# Substitutions in a minibinder against a Tylenchomorpha protein-tyrosine-phosphatase

Target sequence: MFVPPKVPEEKPQKPTILFSICEIRPHLFIAGYGAITEKKLKDHGITHVVDCTNIPKSKCYEGIEYFDVPVDDSEMGRLNKYFESSAEFIEQAKSKGGKTIVYCAAGVSRSAALCMVYLMISEKITLEESYIVVCRARPLIAPNNGFWRQMIDFEKEKTGQNTVQLLKGMNRPVPSVYLNKSKIIGST

Starting 65-residue binder: MSEKERILRVELFITRDIIKELERAKEYEEDVGDKHSKLISMIESDIEYRKDKEKKVIRELKEQQ

Folding the sequences together gives this model.
Amino acid sequence: MFVPPKVPEEKPQKPTILFSICEIRPHLFIAGYGAITEKKLKDHGITHVVDCTNIPKSKCYEGIEYFDVPVDDSEMGRLNKYFESSAEFIEQAKSKGGKTIVYCAAGVSRSAALCMVYLMISEKITLEESYIVVCRARPLIAPNNGFWRQMIDFEKEKTGQNTVQLLKGMNRPVPSVYLNKSKIIGST
Amino acid sequence: MSEKERILRVELFITRDIIKELERAKEYEEDVGDKHSKLISMIESDIEYRKDKEKKVIRELKEQQ
Repeated sequence: MFVPPKVPEEKPQKPTILFSICEIRPHLFIAGYGAITEKKLKDHGITHVVDCTNIPKSKCYEGIEYFDVPVDDSEMGRLNKYFESSAEFIEQAKSKGGKTIVYCAAGVSRSAALCMVYLMISEKITLEESYIVVCRARPLIAPNNGFWRQMIDFEKEKTGQNTVQLLKGMNRPVPSVYLNKSKIIGST
Repeated sequence: MSEKERILRVELFITRDIIKELERAKEYEEDVGDKHSKLISMIESDIEYRKDKEKKVIRELKEQQ
């Protein structure tokens, strides 16, 4: 009589996209902190880091330049204080032939917002267009509504445009770009 | 269906998708990863934020009925 051996308890079948390094541009990457290892940074040719984790004494690897964005992922967080300076850091890295990774804890809110703002500044595209670019690279991005307000205000101030609305009439606002997310990331 | 109901259903779908991926990330870090306590704590905090949002969306959807 054959009795098959018991299979050990299965580990999670695959790591979530939250533990992946995603490419937005040849010089620009986004991730969550769990994806960050020295090997992965070197394998992607990363020369510059925008660290949005707000972790005291977070790990810094030799040979990489770091720009610290010490902002919590809360609707009260003042991420806008770093919009222009982080964008300049990324662009200076690019001009030297370098590659920048932008990460926060989960790569969903702070890092996503800074990447979107960088694209607005560097490529002269709208907030709506920048969301489309980053969302295609990393479909789970969802900046908190405080950061959405800060980005919307930034677009208005710099260009006079309002291409993303926080849809009102509910107890909490929803960014208008979410209504088209399935079209942005394709079929299914 | 109202525009408000449509917006709420989209918000709920997106919120649930994020929660699902955050819970998978937490499980991976606890079981396979470095068990980095600060990273796990940040993931748990984000899960709590998103679950609170989900609860509010569900309540608002019930109020539409």

Every structure and binding outcome here was predicted by computation, and none was measured.

## The target's Leu167–Leu179 stretch

Round 1 introduced p.Val57Gln into the binder's second helix, and the variant was expected to be a much stronger binder than the starting design. Val57 had only grazed the target's Arg172, and Gln57 made no lasting contact.

Elsewhere, the binder's Glu21, Leu39 and Met42 gained packing against the target's Ile17, Gly34 and Tyr33, respectively, and its Asp46 no longer sat near the like-charged target Asp73. Binder Glu11 lost its salt bridge to Arg172, and binder Tyr49 its hydrogen bond to target Glu75. The benefit may have come from this resettling, since the glutamine's own contacts did not explain it. This became the best design so far.

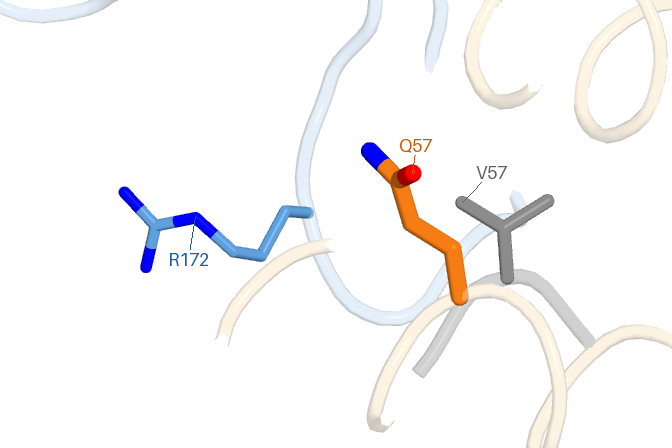
Close-up of p.Val57Gln near Arg172, with the old side chain in gray, the new one in orange and target residues in blue. Only one of the repeated predictions is pictured each time, with dashes for its possible hydrogen bonds; some don't hold up in repeat predictions, and the text doesn't count them.

In round 2, p.Ile7Trp in the first helix was expected to reduce affinity sharply relative to the best design so far. Ile7 had nestled among the target's Leu167, Met170, Val174 and Leu179, whereas the tryptophan variant could not be placed reliably. The large, rigid indole probably did not fit this hydrophobic cluster, and Ile7 stayed.

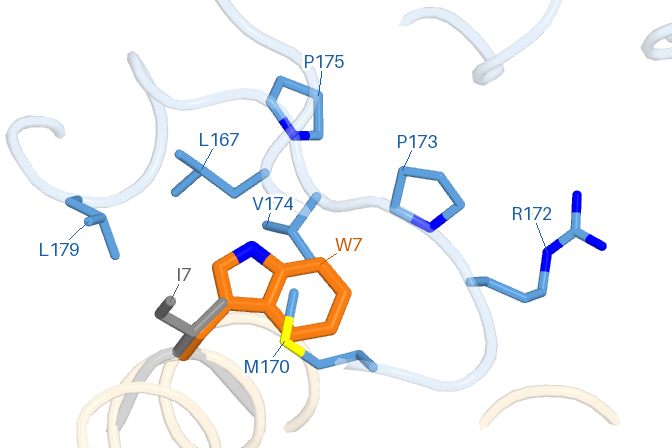
The p.Ile7Trp variant overlaid on the earlier pose, with target Leu167, Met170, Val174 and Leu179.

## Around the target's Leu140 and Phe19

Round 3 tested p.Asp17Met in the first helix and yielded what was expected to be a far weaker binder. Asp17 had merely brushed the target's Leu140. Methionine might seem a better neighbor for leucine, but no dependable complex emerged. So slight an original contact did not account for the loss, and the substitution was dropped.

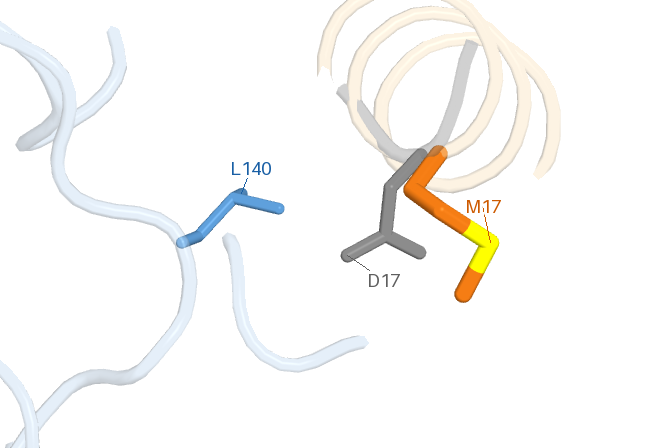
The p.Asp17Met variant laid onto the earlier pose beside target Leu140.

Round 4 combined p.Asp17Gly, p.Glu21Tyr and p.Glu29Gln, which together were expected to reduce affinity greatly. Besides Asp17's light touch on Leu140, binder Glu21 had rested against target Ile17 and Leu140, and Glu29, in the binder's loop, against target Phe19. The variant's position on the target was uncertain. Glycine could have loosened the helix, or tyrosine crowded the interface, but the effects could not be separated. None was kept.

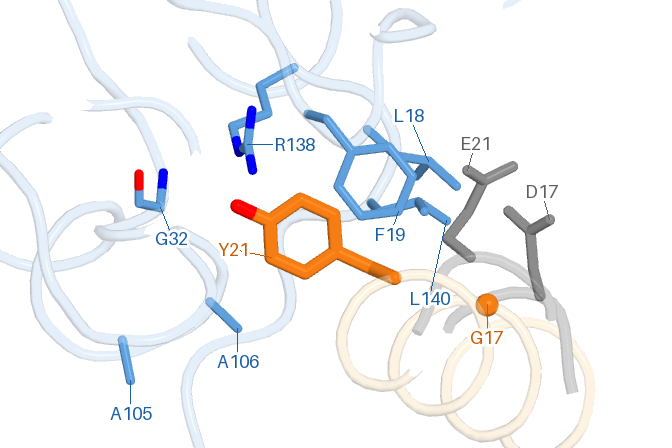
Close-up of p.Glu21Tyr and p.Asp17Gly, with target Leu18, Phe19, Arg138 and Leu140.

With p.Tyr28Arg in the binder's loop, the round 5 design was expected to be a much weaker binder. Tyr28 had lain against the target's Phe19, and the arginine variant gave no trustworthy arrangement. A long, positively charged side chain may have been a poor match for this spot, so it was not adopted.

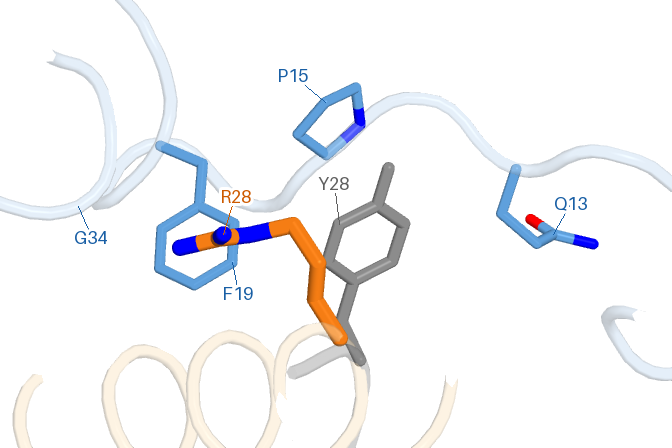
The p.Tyr28Arg variant superimposed on the earlier pose, near target Gln13, Pro15, Phe19 and Gly34.

Round 6 made p.Tyr28Gln at the same position, a substitution expected to enhance affinity. Gln28 exchanged the tyrosine's packing on Phe19 for a hydrogen bond to the backbone of target Thr16. Binder Glu21 also gained hydrogen bonding to Thr16, including through backbone.

The aromatic ring was therefore dispensable. A neutral amide, able to donate and accept hydrogen bonds, apparently suited this target loop better than either tyrosine or arginine. The variant became the best design so far, carrying Gln28 and Gln57.

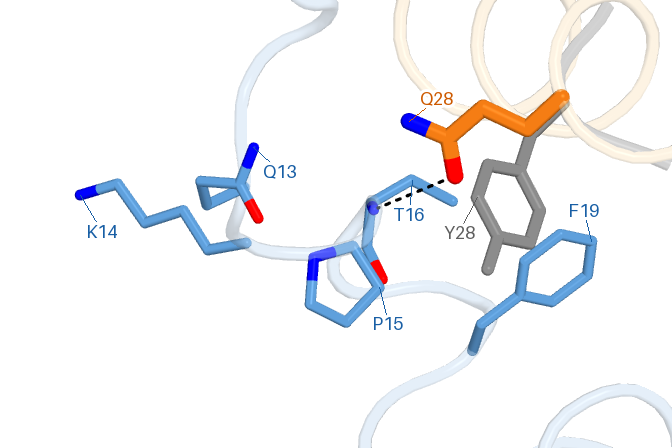
Close-up of p.Tyr28Gln with target Lys14, Pro15, Thr16 and Phe19.

## Along both binder helices

In round 7, p.Glu60Gln near the end of the second helix was expected to reduce affinity severely. Glu60 had leaned on the target's Met170 and Asn171 and hydrogen-bonded to Asn171, including its backbone. Glutamine has nearly the same shape, yet the complex could no longer be modelled with confidence. This suggested that the carboxylate mattered, as a hydrogen-bond acceptor or as a negative charge near target Arg172. Glu60 was retained.

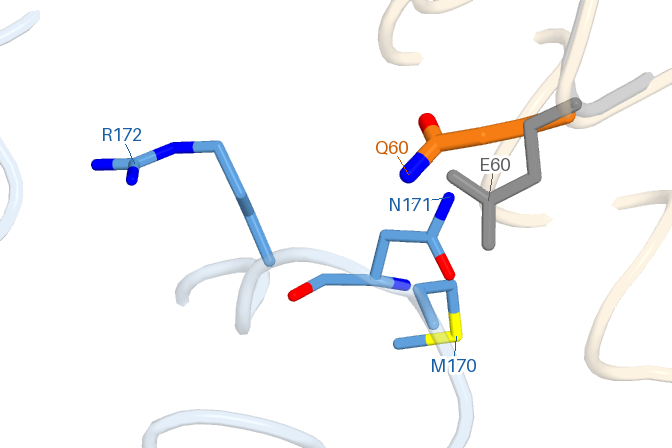
The p.Glu60Gln variant overlaid on the earlier pose, with target Met170, Asn171 and Arg172.

Round 8 brought together p.Leu22Val, p.Gln28Leu and p.Lys38Leu, and a far weaker binder was expected. In the binder, Leu22 had contacted target Leu18, Gln28 had bonded to the Thr16 backbone, and Lys38 had lain against target Ile55. No reliable placement was found for the variant. Leucine's side chain cannot make Gln28's hydrogen bond, and valine has less reach than Leu22, but either explanation remained a guess. All three were discarded.

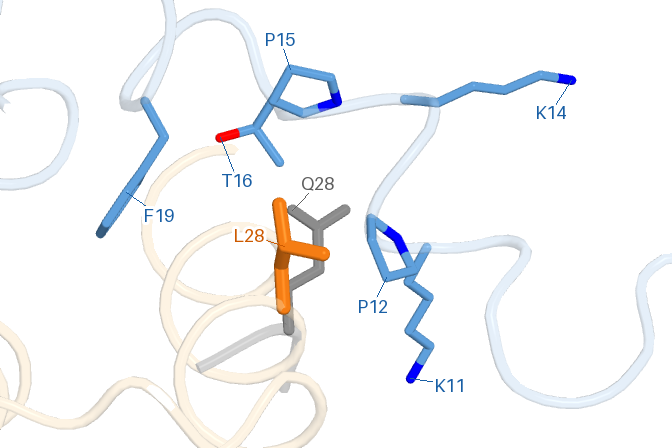
Close-up of p.Gln28Leu with target Lys14, Pro15, Thr16 and Phe19.

The round 9 set, p.Ile14Tyr, p.Asp17Ile and p.Glu29Thr, was expected to reduce affinity by a wide margin. Binder Ile14 had packed against the target's Tyr178 and Lys181, while Asp17 and Glu29 had only skimmed Leu140 and Phe19. The new binding mode was unresolved. Tyrosine may have been too bulky at position 14, although replacing Asp17 had already fared poorly on its own. The set was left behind.

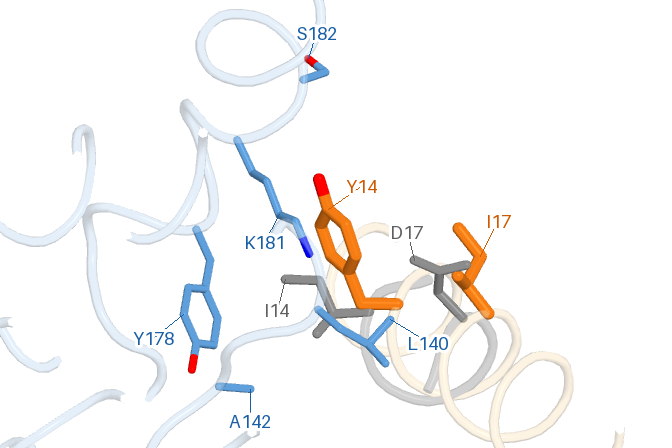
The p.Ile14Tyr and p.Asp17Ile substitutions laid onto the earlier pose, with target Leu140, Tyr178 and Lys181.

Round 10 tried p.Lys4Ala, giving what was expected to be a much weaker binder. Near the start of the first helix, Lys4 had hydrogen-bonded to the backbone of target Gly169 and lain along Gly169 and Met170. With alanine, the prediction did not settle on a credible complex. A methyl group offers neither lysine's reach nor its terminal amine, which probably explained the loss. Lys4 remained.

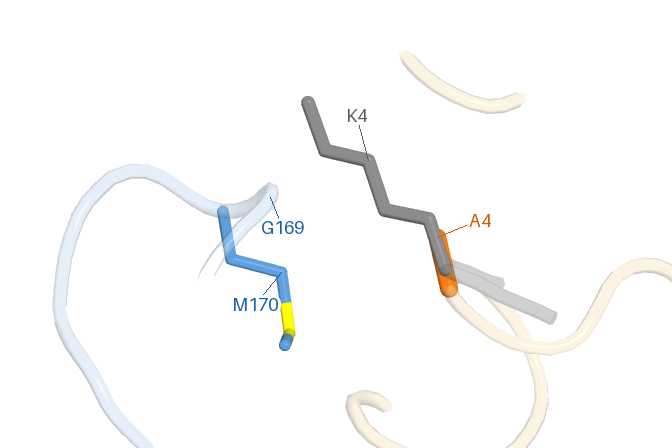
Close-up of p.Lys4Ala beside target Gly169 and Met170.

For round 11, p.Ile18Thr, p.Glu27Pro and p.Glu60Lys were jointly expected to reduce affinity steeply. Binder Ile18 had packed against target Leu140, Glu27 had lacked a stable contact, and Glu60 had held Met170 and Asn171. The variant had no well-defined position. Threonine reduced the nonpolar surface, proline could have distorted the first helix, and lysine reversed the charge at position 60. Any of these might have contributed, and none went forward.

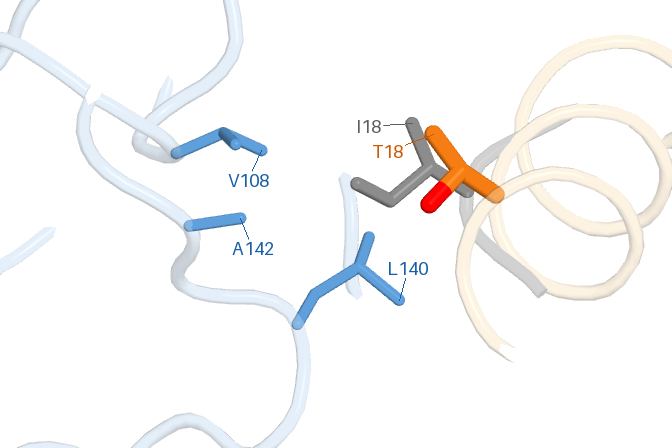
The p.Ile18Thr substitution superimposed on the earlier pose, with target Val108, Leu140 and Ala142.

A far weaker binder was expected from the round 12 combination of p.Arg24Pro, p.Ala25His and p.Glu60Arg. Binder Arg24 had rested on target Thr16, and the small Ala25 had fitted against target Leu18 and Phe19. Glu60 had again supplied the Asn171 hydrogen bonding. The resulting complex was too uncertain to interpret. A helix-breaking proline, crowding by histidine and loss of the carboxylate were all plausible causes, so no single one could be blamed. The best design so far stood.

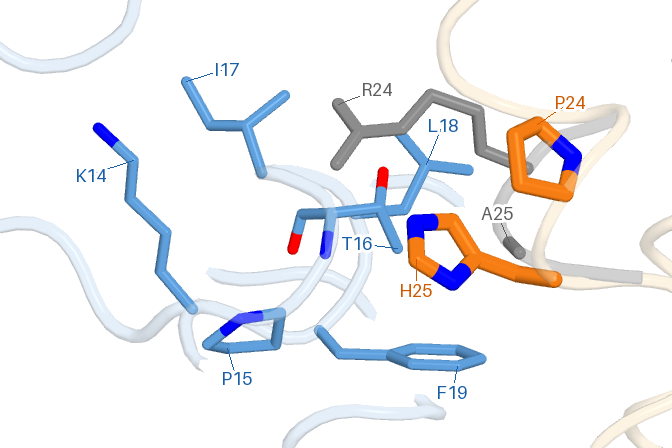
The p.Ala25His and p.Arg24Pro substitutions overlaid on the earlier pose, with target Thr16, Leu18 and Phe19.

## The target's Thr16 loop

Round 13 joined p.Lys4Leu, p.Ile14Val and p.Glu21Ala, and was expected to reduce affinity substantially. Binder Lys4 had bonded to the Gly169 backbone, and Ile14 had met Tyr178 and Lys181. Glu21 had hydrogen-bonded to Thr16 while packing against target Ile17, Leu18 and Leu140. The variant could not be positioned with assurance. The substitutions removed polar groups at positions 4 and 21 and trimmed position 14, and these losses may have added up. All were set aside.

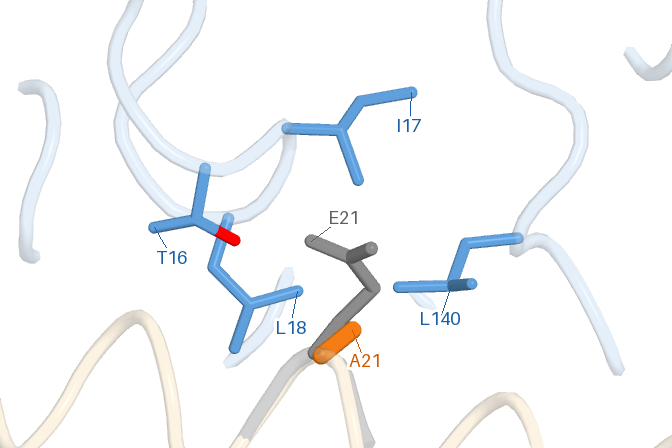
The p.Glu21Ala substitution laid onto the earlier pose, with target Thr16, Ile17, Leu18 and Leu140.

In round 14, p.Glu21Lys alone was expected to make a much weaker binder. Glu21's hydrogen bonding and packing at the Thr16 loop gave way to an unreliable model. Lysine keeps a long aliphatic stem but replaces a negative acceptor with a positive donor. The site thus seemed to need the carboxylate, consistent with the earlier sets containing tyrosine or alanine there. Glu21 was kept.

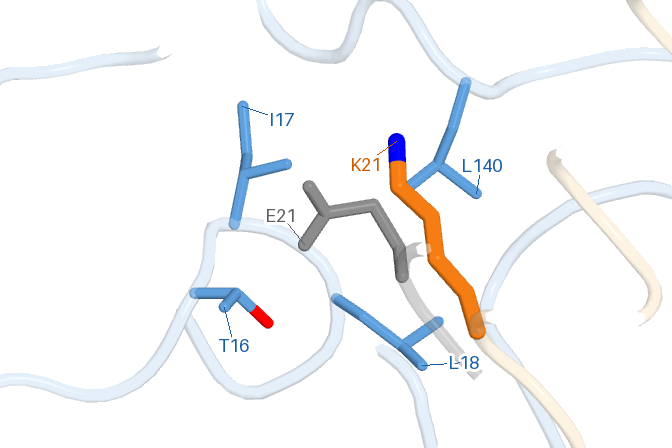
Close-up of p.Glu21Lys with target Thr16, Ile17, Leu18 and Leu140.

Round 15 examined p.Arg24Leu, which was expected to reduce affinity considerably. Arg24 had packed against target Thr16, whereas Leu24 hardly reached it. Binder Ile43 gained a contact with target Leu18, but Glu21 lost its hydrogen bonding to Thr16. The longer arginine may have helped hold the first helix and the target loop in register. Leucine was not carried forward.

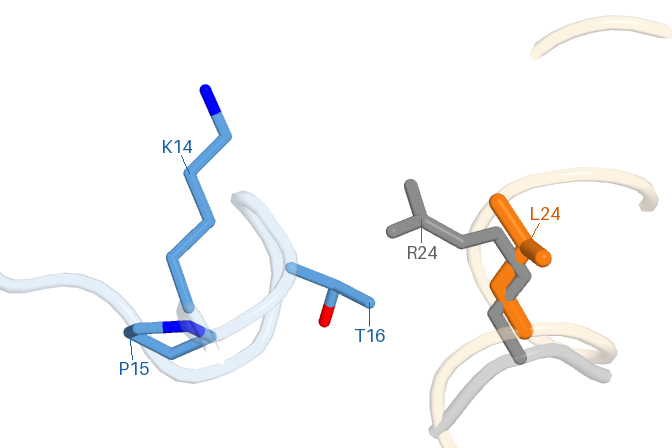
Close-up of p.Arg24Leu with target Lys14, Pro15 and Thr16.

## The binder's second helix

Round 16 combined p.Lys38Thr, p.Leu39Phe and p.Lys56Asp, and the variant was expected to be a stronger binder than the best design so far. Thr38 preserved the packing that Lys38 had made against target Ile55. Phe39 kept Leu39's contacts with target Phe19 and Gly34 and also reached Tyr33. Where Lys56 had made no persistent contact, Asp56 formed a salt bridge with target Arg172. Binder Gln28 additionally settled against target Pro15.

Broader aromatic packing and a complementary charge were both plausible benefits, but no substitution was tested alone. All three were kept.

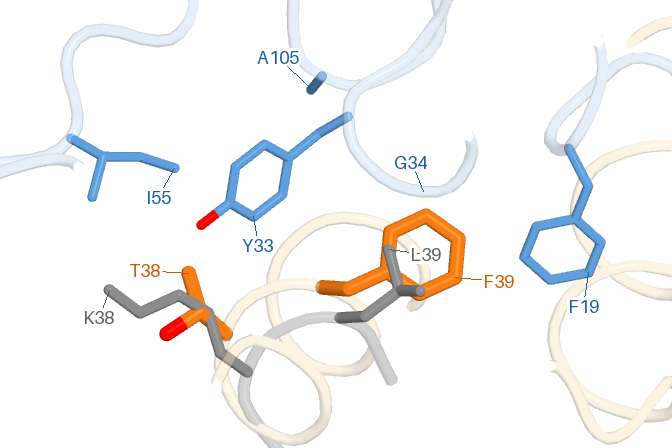
Close-up of p.Leu39Phe and p.Lys38Thr with target Phe19, Tyr33, Gly34 and Ile55.

## What this target wants from a binder

The best design overall came from round 16 and carried p.Tyr28Gln, p.Lys38Thr, p.Leu39Phe, p.Lys56Asp and p.Val57Gln. Its interface was predicted with confidence, and it was expected to be a much stronger binder than the starting design.

Final sequence: MSEKERILRVELFITRDIIKELERAKEQEEDVGDKHSTFISMIESDIEYRKDKEKDQIRELKEQQ

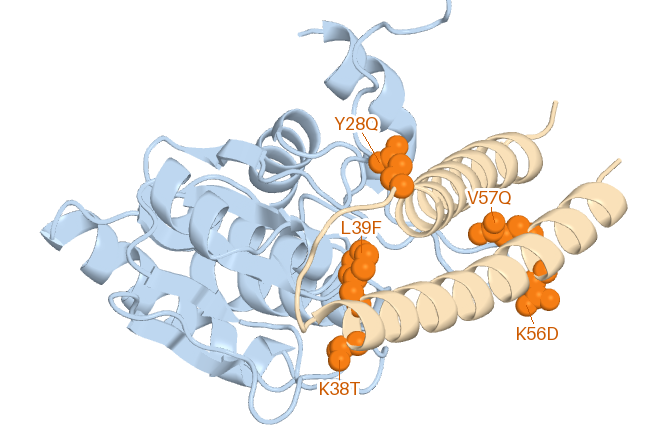
The whole final complex, with the target in pale blue, the binder in pale orange and side chains that differ from the start as orange spheres.

Along the target's Leu167–Lys181 stretch, the predictions favored aliphatic side chains at binder positions 7, 8, 10 and 14, with Lys4 reaching the Gly169 backbone. They also favored acids nearby: Glu60 at Asn171 and, with less direct evidence, Asp56 at Arg172. Glutamine was preferred to valine at position 57 despite making no lasting contact.

At the target's Thr16 loop, the favored binder had Glu21 and the neutral Gln28 for hydrogen bonding, supported by the long Arg24. Its Ile18, Leu22 and small Ala25 covered target Leu140, Leu18 and Phe19, while Thr38, Phe39 and Met42 met the surface around Tyr33, Gly34 and Ile55. These packing residues were never varied singly, so their exact requirements remained open.

The predictions argued against tryptophan at binder position 7, alanine at 4, leucine at 24, a positive charge at 21 or 28, and loss of the acid at 60. They also disfavored replacing Asp17, slight as its contact was. Proline in the first helix appeared only alongside other substitutions, but is best avoided on general structural grounds.